Substitutions in a minibinder against a bacterial thioredoxin-like protein

The target is a bacterial thioredoxin-like fold domain-containing protein.

Target sequence: MDIKILGPGCPKCHETEKVVREAVAEAGADAAVEKVTDVMQIAGYGVFGTPAVVIDGAVKCVGKVPKKDEVITWLKK

Starting minibinder sequence: GFRPPISIRRLSENEYEFEIIEIMEEDGEREYNRARVILEYDEENDEVRIISIRATIEDDYDYMKMVIKAMFKMYYEEWKNQ

Predicted complex (target, then binder):
Amino acid sequence: MDIKILGPGCPKCHETEKVVREAVAEAGADAAVEKVTDVMQIAGYGVFGTPAVVIDGAVKCVGKVPKKDEVITWLKK
Amino acid sequence: GFRPPISIRRLSENEYEFEIIEIMEEDGEREYNRARVILEYDEENDEVRIISIRATIEDDYDYMKMVIKAMFKMYYEEWKNQ
Repeated sequence: MDIKILGPGCPKCHETEKVVREAVAEAGADAAVEKVTDVMQIAGYGVFGTPAVVIDGAVKCVGKVPKKDEVITWLKK
Repeated sequence: GFRPPISIRRLSENEYEFEIIEIMEEDGEREYNRARVILEYDEENDEVRIISIRATIEDDYDYMKMVIKAMFKMYYEEWKNQ
């Protein structure tokens, strides 16, 4: 499972990373979490808001910090 | 492989309207954010200048400008050759 967190490293981006990593640990998921800050790579995902969470190529949210239980739900699919 | 829904419309020699639809997908359902952009593009120097952004979600304007410039450049050549 591949999880990408897109954004320039703003406070919401840091909070999103924390929430995602906590959700992965809590769910016991086998997931690789990567931060993407390169503008050209981010544009390639078709996303212009920040932060964004992408799981296995699917954009799950943009422009907000997800709740941990939302992320856990995404991980069980 | 992903290509968001976009449209490019030329307004004048170097001025364009660029519309982007950002798609979020969860549990078989989709949500959308839209941005309508007016920009100038100097093709010879490959430079984009954002004139305005009107989007359904507002966040970091400087960040959105950088990403939208990159998106325009990605899709301009395809649009030009239609």

All structures and changes in binding described here are computed predictions, not measurements.

1. D59S is superior by the score to the starting design and becomes the baseline, the best design so far and the parent of the next mutant. Asp59, in a binder loop, only grazes target Thr50, whereas serine hydrogen-bonds to that residue's backbone. Binder Tyr63 also gains a hydrogen bond to the backbone of target Thr37 and trades contact with target Gly49 for Val39. A small, neutral hydroxyl probably suits this stretch of backbone better than a carboxylate.

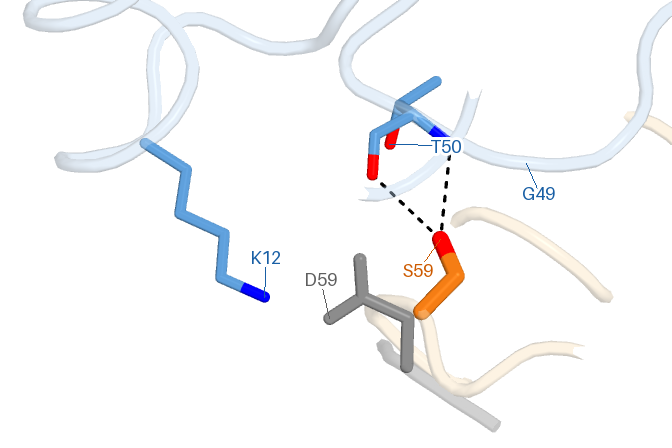
D59S beside target Lys12, Gly49 and Thr50, with the old side chain in gray, the new one in orange and target residues in blue. The close-ups each come from a single predicted structure, whose polar contacts are dashed; only those that persist from model to model count as bonds in the text.

2. P4E/E22Y/M24F is inferior by the score, so the baseline stands. Loop residue Glu4 loses the contact proline makes with target Gly46. On the binder's second strand, Tyr22 gives up target Phe48 and Val62 for Gly46, Val59 and a hydrogen bond to the Tyr45 backbone, while Phe24 adds target Val59. Binder Gly1 replaces Glu25 as the backbone partner of target Val59, and binder Glu26 leaves target Trp74. No single substitution can be blamed for this rearrangement.

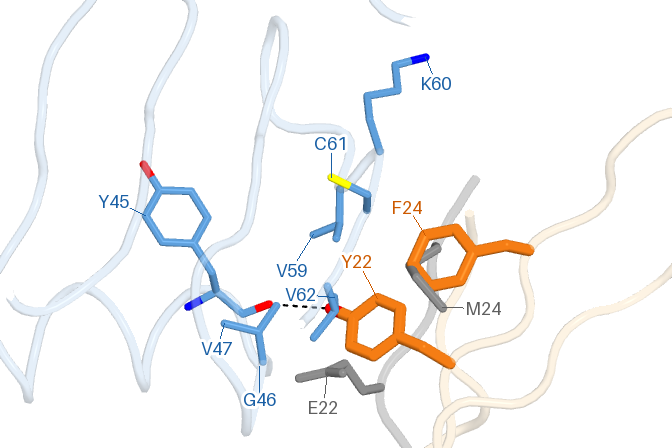
E22Y and M24F with target Tyr45 to Val47 and Val59 to Val62.

3. With E22W/E26Q/S59Y, the design is far inferior to the baseline and cannot be placed reliably on the target. In the baseline, binder Glu22 lies against target Val47, Phe48 and Val62, while binder Glu26 and Ser59 hydrogen-bond to target Trp74 and the Thr50 backbone, respectively. The two large rings may not fit, but the three effects cannot be separated.

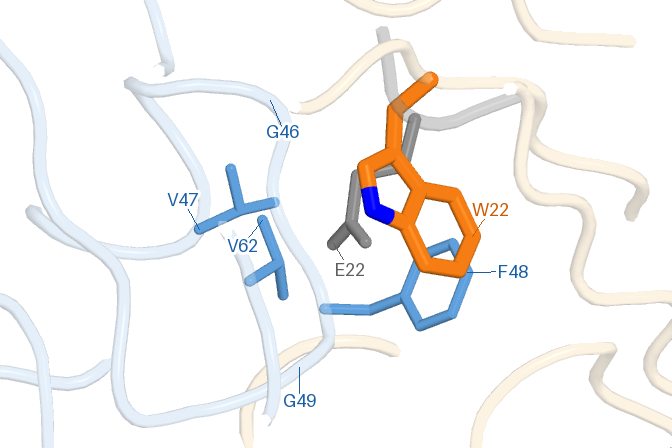
E22W laid onto the earlier design's pose, near target Val47, Phe48 and Val62.

4. E22I/M24I/V67L proves superior by the score, and all three substitutions join D59S in the baseline. Binder Ile22 keeps glutamate's neighbours and adds target Val59, while binder Ile24 exchanges target Val62 for Val59. In the binder's helix, Val67 reaches target Ile42 and Ala43; leucine extends to Val39, Phe48 and Gly49 as well. Fuller nonpolar coverage plausibly outweighs the loss of hydrogen bonds to the backbones of target Val59 and Thr37, although the credit belongs to the set.

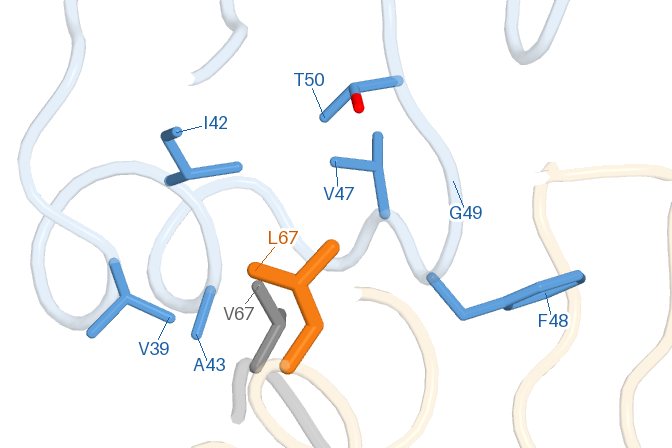
V67L among target Val39, Ile42, Ala43, Phe48 and Gly49.

5. The Y63D mutant is markedly inferior. Tyr63, in the binder's helix, rests against target Pro8, Val39, Ile42 and Thr50, whereas aspartate offers only a hydrogen bond to Thr50. That bond, and new ones from binder Glu25 to target Val59 and Lys60, apparently cannot compensate for uncovering a largely nonpolar patch and placing a charge beside it.

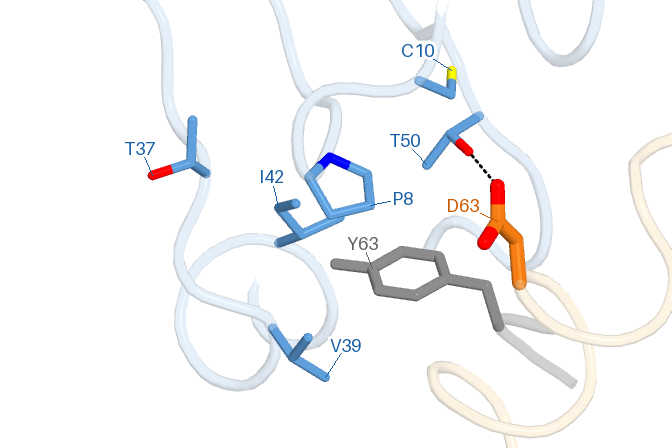
Y63D with target Pro8, Val39, Ile42 and Thr50.

6. By the score, I22Y is far inferior to the baseline. Tyrosine on the binder's second strand still meets target Val47, Phe48 and Val62 but loses Val59, and binder Met71 parts from target Val47. The valine-rich surface seems to accommodate a compact, branched side chain better than a long ring with a polar tip.

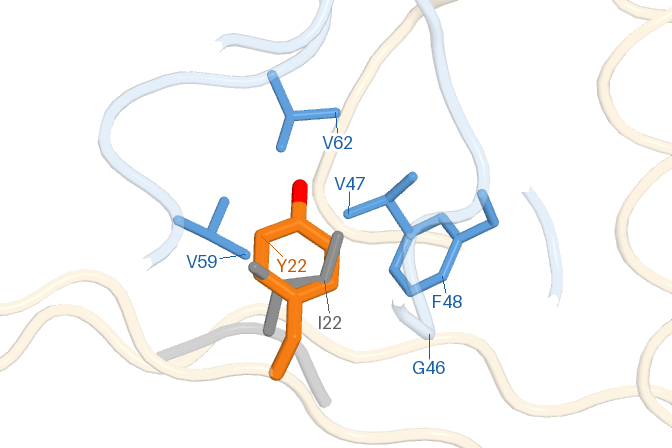
I22Y beside target Val47, Phe48, Val59 and Val62.

7. I20L/E26R/M74Y is inferior by a wide margin. Binder Leu20 touches target Phe48, as isoleucine does. The baseline's Glu26 forms salt bridges with target Lys60 and Lys77; arginine forfeits them and sits near the like charge of target Lys64, although it contacts target Trp74 and bonds to the Lys60 backbone. In the binder's helix, Tyr74 loses methionine's hold on target Met40, Ala43 and Gly44. Both the charge reversal and the lost packing are plausible causes.

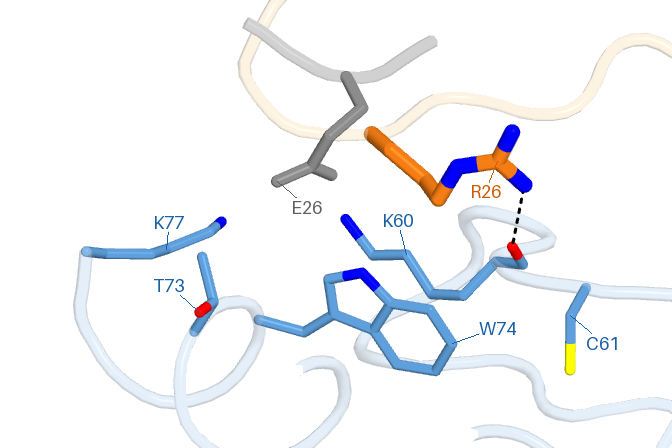
E26R near target Lys60, Trp74 and Lys77.

8. I20Y alone makes the design far inferior by the score. Ile20, on the binder's second strand, is one of several side chains surrounding target Phe48, and with tyrosine there the model finds no dependable binding arrangement. The space beside the target's ring is probably too tight or too nonpolar for a phenol group.

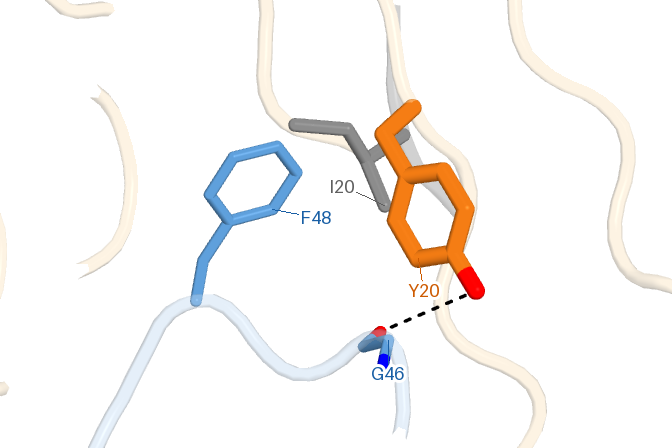
I20Y with target Gly46 and Phe48.

9. The triple mutant I20V/N33Y/L67Y is greatly inferior, and its position on the target is uncertain. It shortens binder Ile20 beside target Phe48, enlarges third-strand Asn33, which only skims target Phe48 and Val62, and replaces the closely surrounded binder Leu67 with a ring. Crowding at position 67 is a reasonable guess, but this mutant does not isolate it.

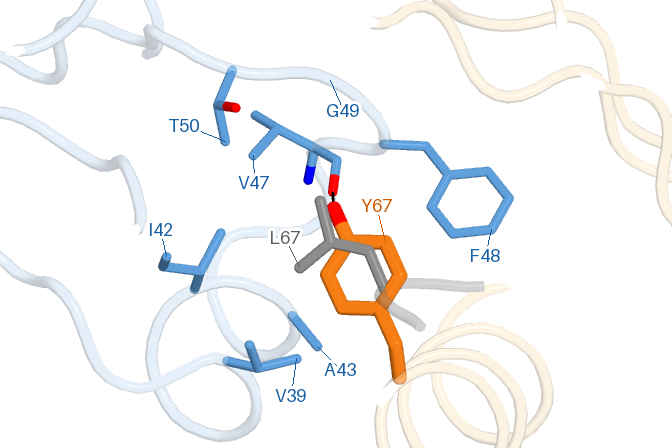
L67Y among target Val39, Ile42, Ala43 and Phe48.

10. A70E is superior to the baseline by the score and is carried forward. Alanine and glutamate at this position in the binder's helix both lie against target Met40, and no new salt bridge appears. The one added contact is elsewhere, between binder Asn33 and target Val62, so the contacts do not clearly explain the gain.

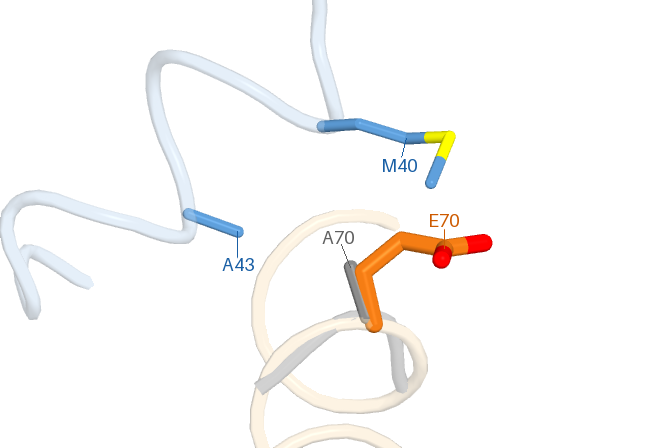
A70E beside target Met40 and Ala43.

11. Against the new baseline, N33L/M71W/M74V is far inferior. Binder Leu33 retains target Val62. In the binder's helix, Trp71 hydrogen-bonds to the backbones of target Ala43 and Val47 but gives up methionine's packing against Val47 and Phe48, and Val74 no longer holds target Met40, Ala43 or Gly44. Binder Ile22 and Ile24 also lose target Val62 and Cys61, respectively. Long, flexible methionines may follow this surface better than a rigid ring or a short branch, though neither is tested alone.

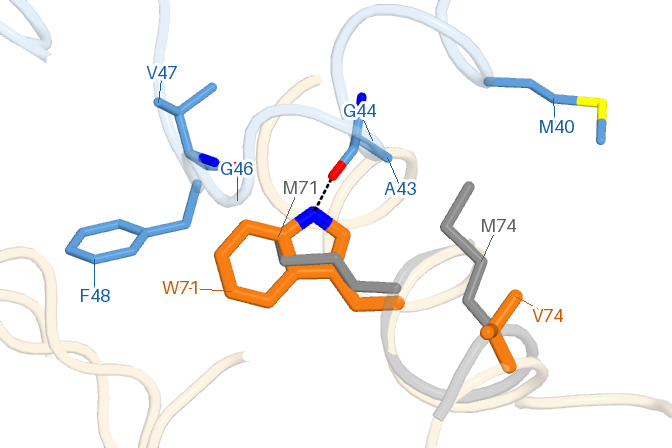
M71W and M74V with target Met40, Ala43, Gly44, Val47 and Phe48.

12. E58Q yields a mutant that is far inferior by the score. Either side chain in this binder loop makes only marginal contact with target Gly63. Elsewhere, binder Ala55 gains target Phe48, while binder Ile24 and Asn33 lose target Cys61 and Val62, respectively. These small shifts leave the size of the drop unexplained.

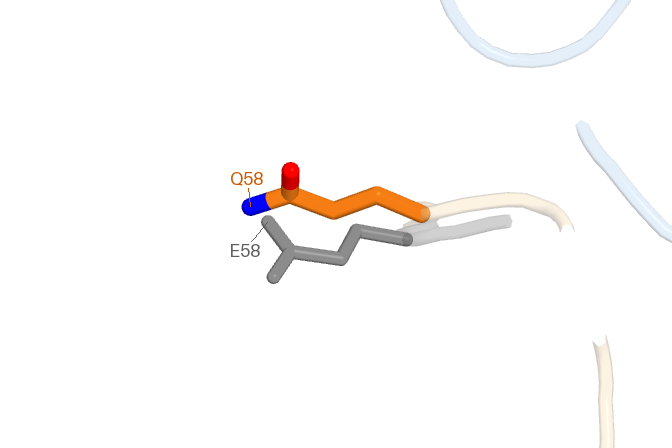
E58Q, with no target residue near enough to be drawn.

13. A35L is also much inferior, and no trustworthy complex emerges. Ala35, on the binder's third strand, meets target Phe48 with just a methyl group. Leucine probably occupies room that the target's ring needs, which would make added hydrophobic bulk a liability here.

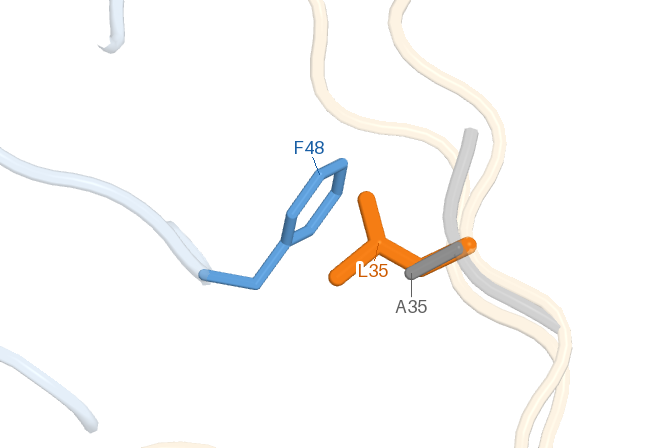
A35L laid onto the earlier design's pose, next to target Phe48.

14. The score places L67A as far inferior to the baseline, and the binding mode becomes uncertain. From the binder's helix, Leu67 spans target Val39, Ile42 and Ala43 in a helix and Phe48 and Gly49 in the following loop. Alanine is presumably too short to bridge them and leaves a gap in the middle of the interface.

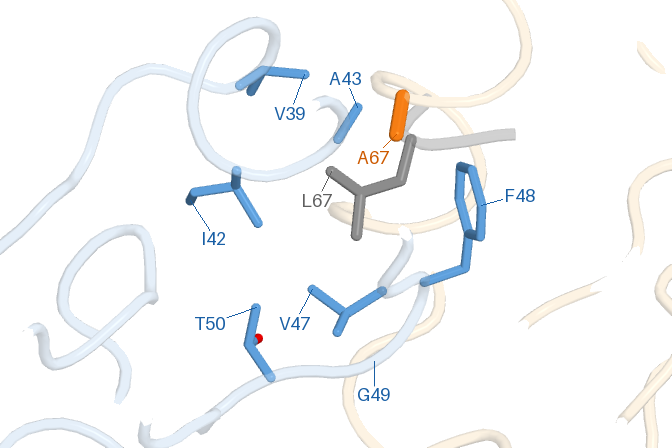
L67A among target Val39, Ile42, Ala43, Phe48 and Gly49.

15. I22F/Y63N/M64G is sharply inferior, with no reliable docking geometry. A ring at binder position 22 recalls I22Y, and a small polar residue at 63, facing target Pro8 and Val39, recalls Y63D. Binder Met64 hardly reaches target Phe48, but glycine there could loosen the binder's helix. Any of the three may contribute.

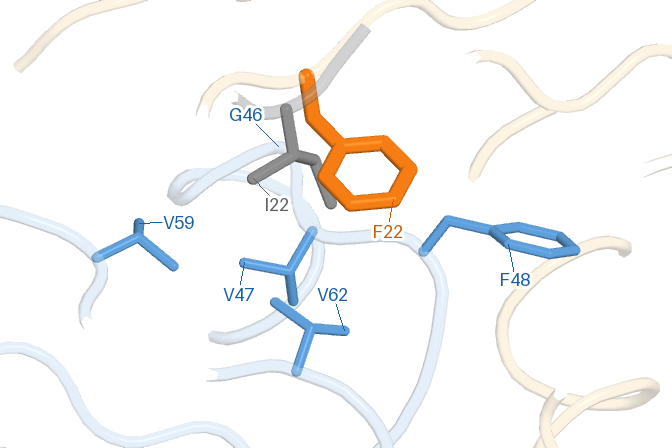
I22F beside target Val47, Phe48, Val59 and Val62.

16. Y63I is comparable to the baseline by the score, and tyrosine is retained. Binder Tyr63 contacts target Pro8, Val39 and Thr50, whereas isoleucine keeps only Pro8; binder Met74 also loses target Met40. Since these losses cost little, a nonpolar side chain against Pro8 may be enough here, without a ring or hydroxyl.

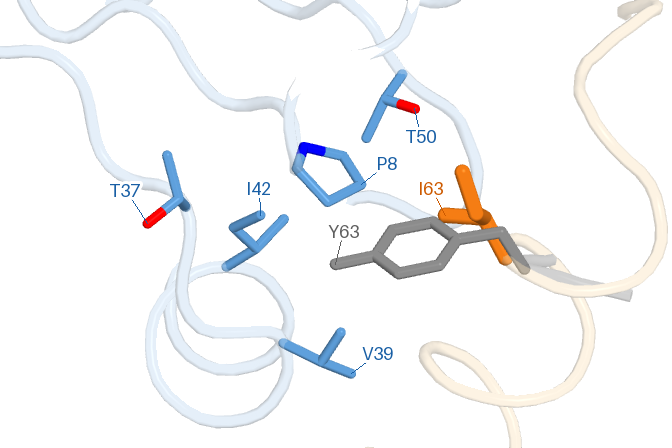
Y63I with target Pro8, Val39 and Thr50.

17. Combining I24Y/R34Y/L67V gives a far inferior design whose placement is unresolved. It replaces binder Ile24, which lies along target Val59, Lys60 and Cys61, and third-strand Arg34, which scarcely meets target Phe48, and it shortens the central Leu67. Valine at 67 supports a defined complex in the starting design, so the tyrosines probably share responsibility.

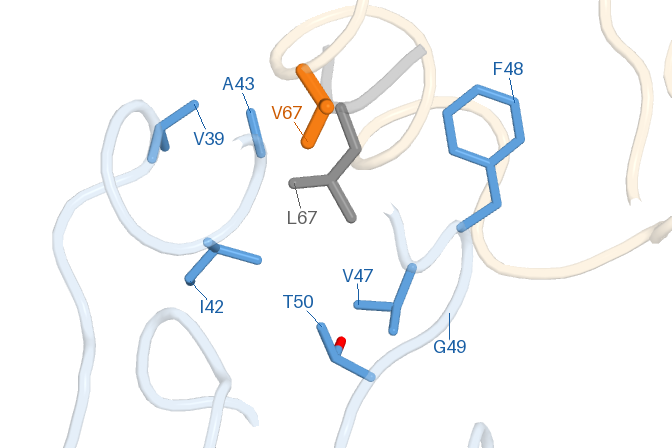
L67V among target Val39, Ile42, Ala43 and Phe48.

18. With A35H, the mutant is inferior by a large margin and lacks a credible bound arrangement. Histidine puts a polar ring where the methyl of binder Ala35 meets target Phe48. Leucine and histidine differ chemically yet fare alike, which points to size as the likely problem.

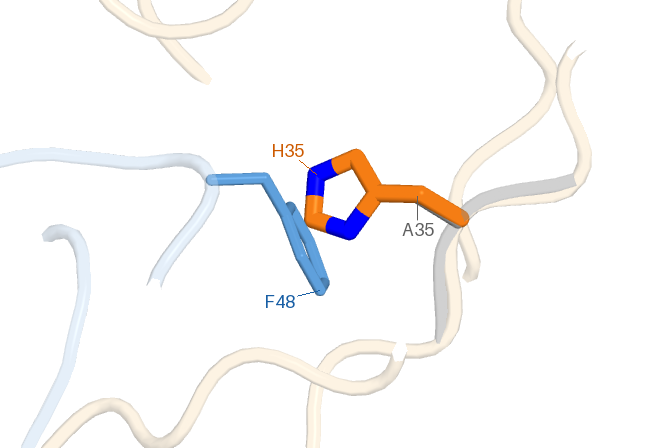
A35H laid onto the earlier design's pose, beside target Phe48.

19. Y63D, now made in the baseline carrying A70E, is inferior by the score, though less severely than in mutant 5. Binder Tyr63 covers target Pro8, Val39 and Thr50, while aspartate only brushes Pro8 and Thr50. Together with the tolerated isoleucine, this suggests that the site prefers nonpolar bulk to a short, charged group.

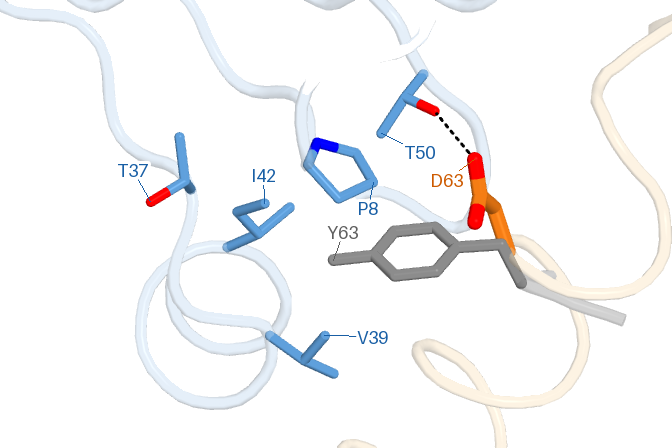
Y63D near target Pro8, Thr37, Val39, Ile42 and Thr50.

The best design overall is mutant 10, which carries E22I/M24I/D59S/V67L/A70E. It is far superior to the starting design by the score, and its interface is predicted with confidence.

Final sequence: GFRPPISIRRLSENEYEFEIIIIIEEDGEREYNRARVILEYDEENDEVRIISIRATIESDYDYMKMLIKEMFKMYYEEWKNQ

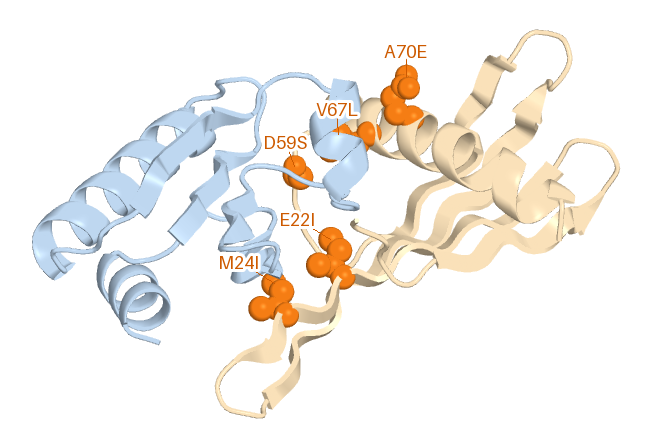
The final complex, with the target in pale blue, the binder in pale orange and the side chains that differ from the start as orange spheres.

The predictions favor a binder that encloses target Phe48 in a closely fitted nonpolar pocket, formed here by binder Ile20, Ile22, Ala35, Ile57, Leu67, Ile68 and Met71. Size appears to matter as much as hydrophobicity. Position 35 does best with the small alanine, positions 20 and 22 with a branched aliphatic chain, and position 67 with leucine, which reaches both the target's helix and the adjoining loop.

Around this core, the favored binder has a sizeable nonpolar residue, tyrosine or isoleucine, at 63 against target Pro8. It keeps methionines at 71 and 74 near target Ala43, and isoleucine at 24 along target Val59 to Cys61, although these three are varied only alongside other substitutions. Polar residues complete the edge: binder Ser59 bonds to the backbone of target Thr50, binder Glu26 pairs with target Lys60 and Lys77, and binder Asp27 also pairs with Lys77. Glutamate is preferred at binder positions 58 and 70 as well, for reasons the contacts do not reveal.

On the binder, the predictions argue against enlarging position 35, placing tyrosine at 20 or 22, trimming 67 to alanine and putting aspartate at 63. With less certainty, because the evidence comes from combined substitutions, they also disfavor a positive charge at 26, other rings at 22, and aromatic side chains at 24, 67, 71 and 74.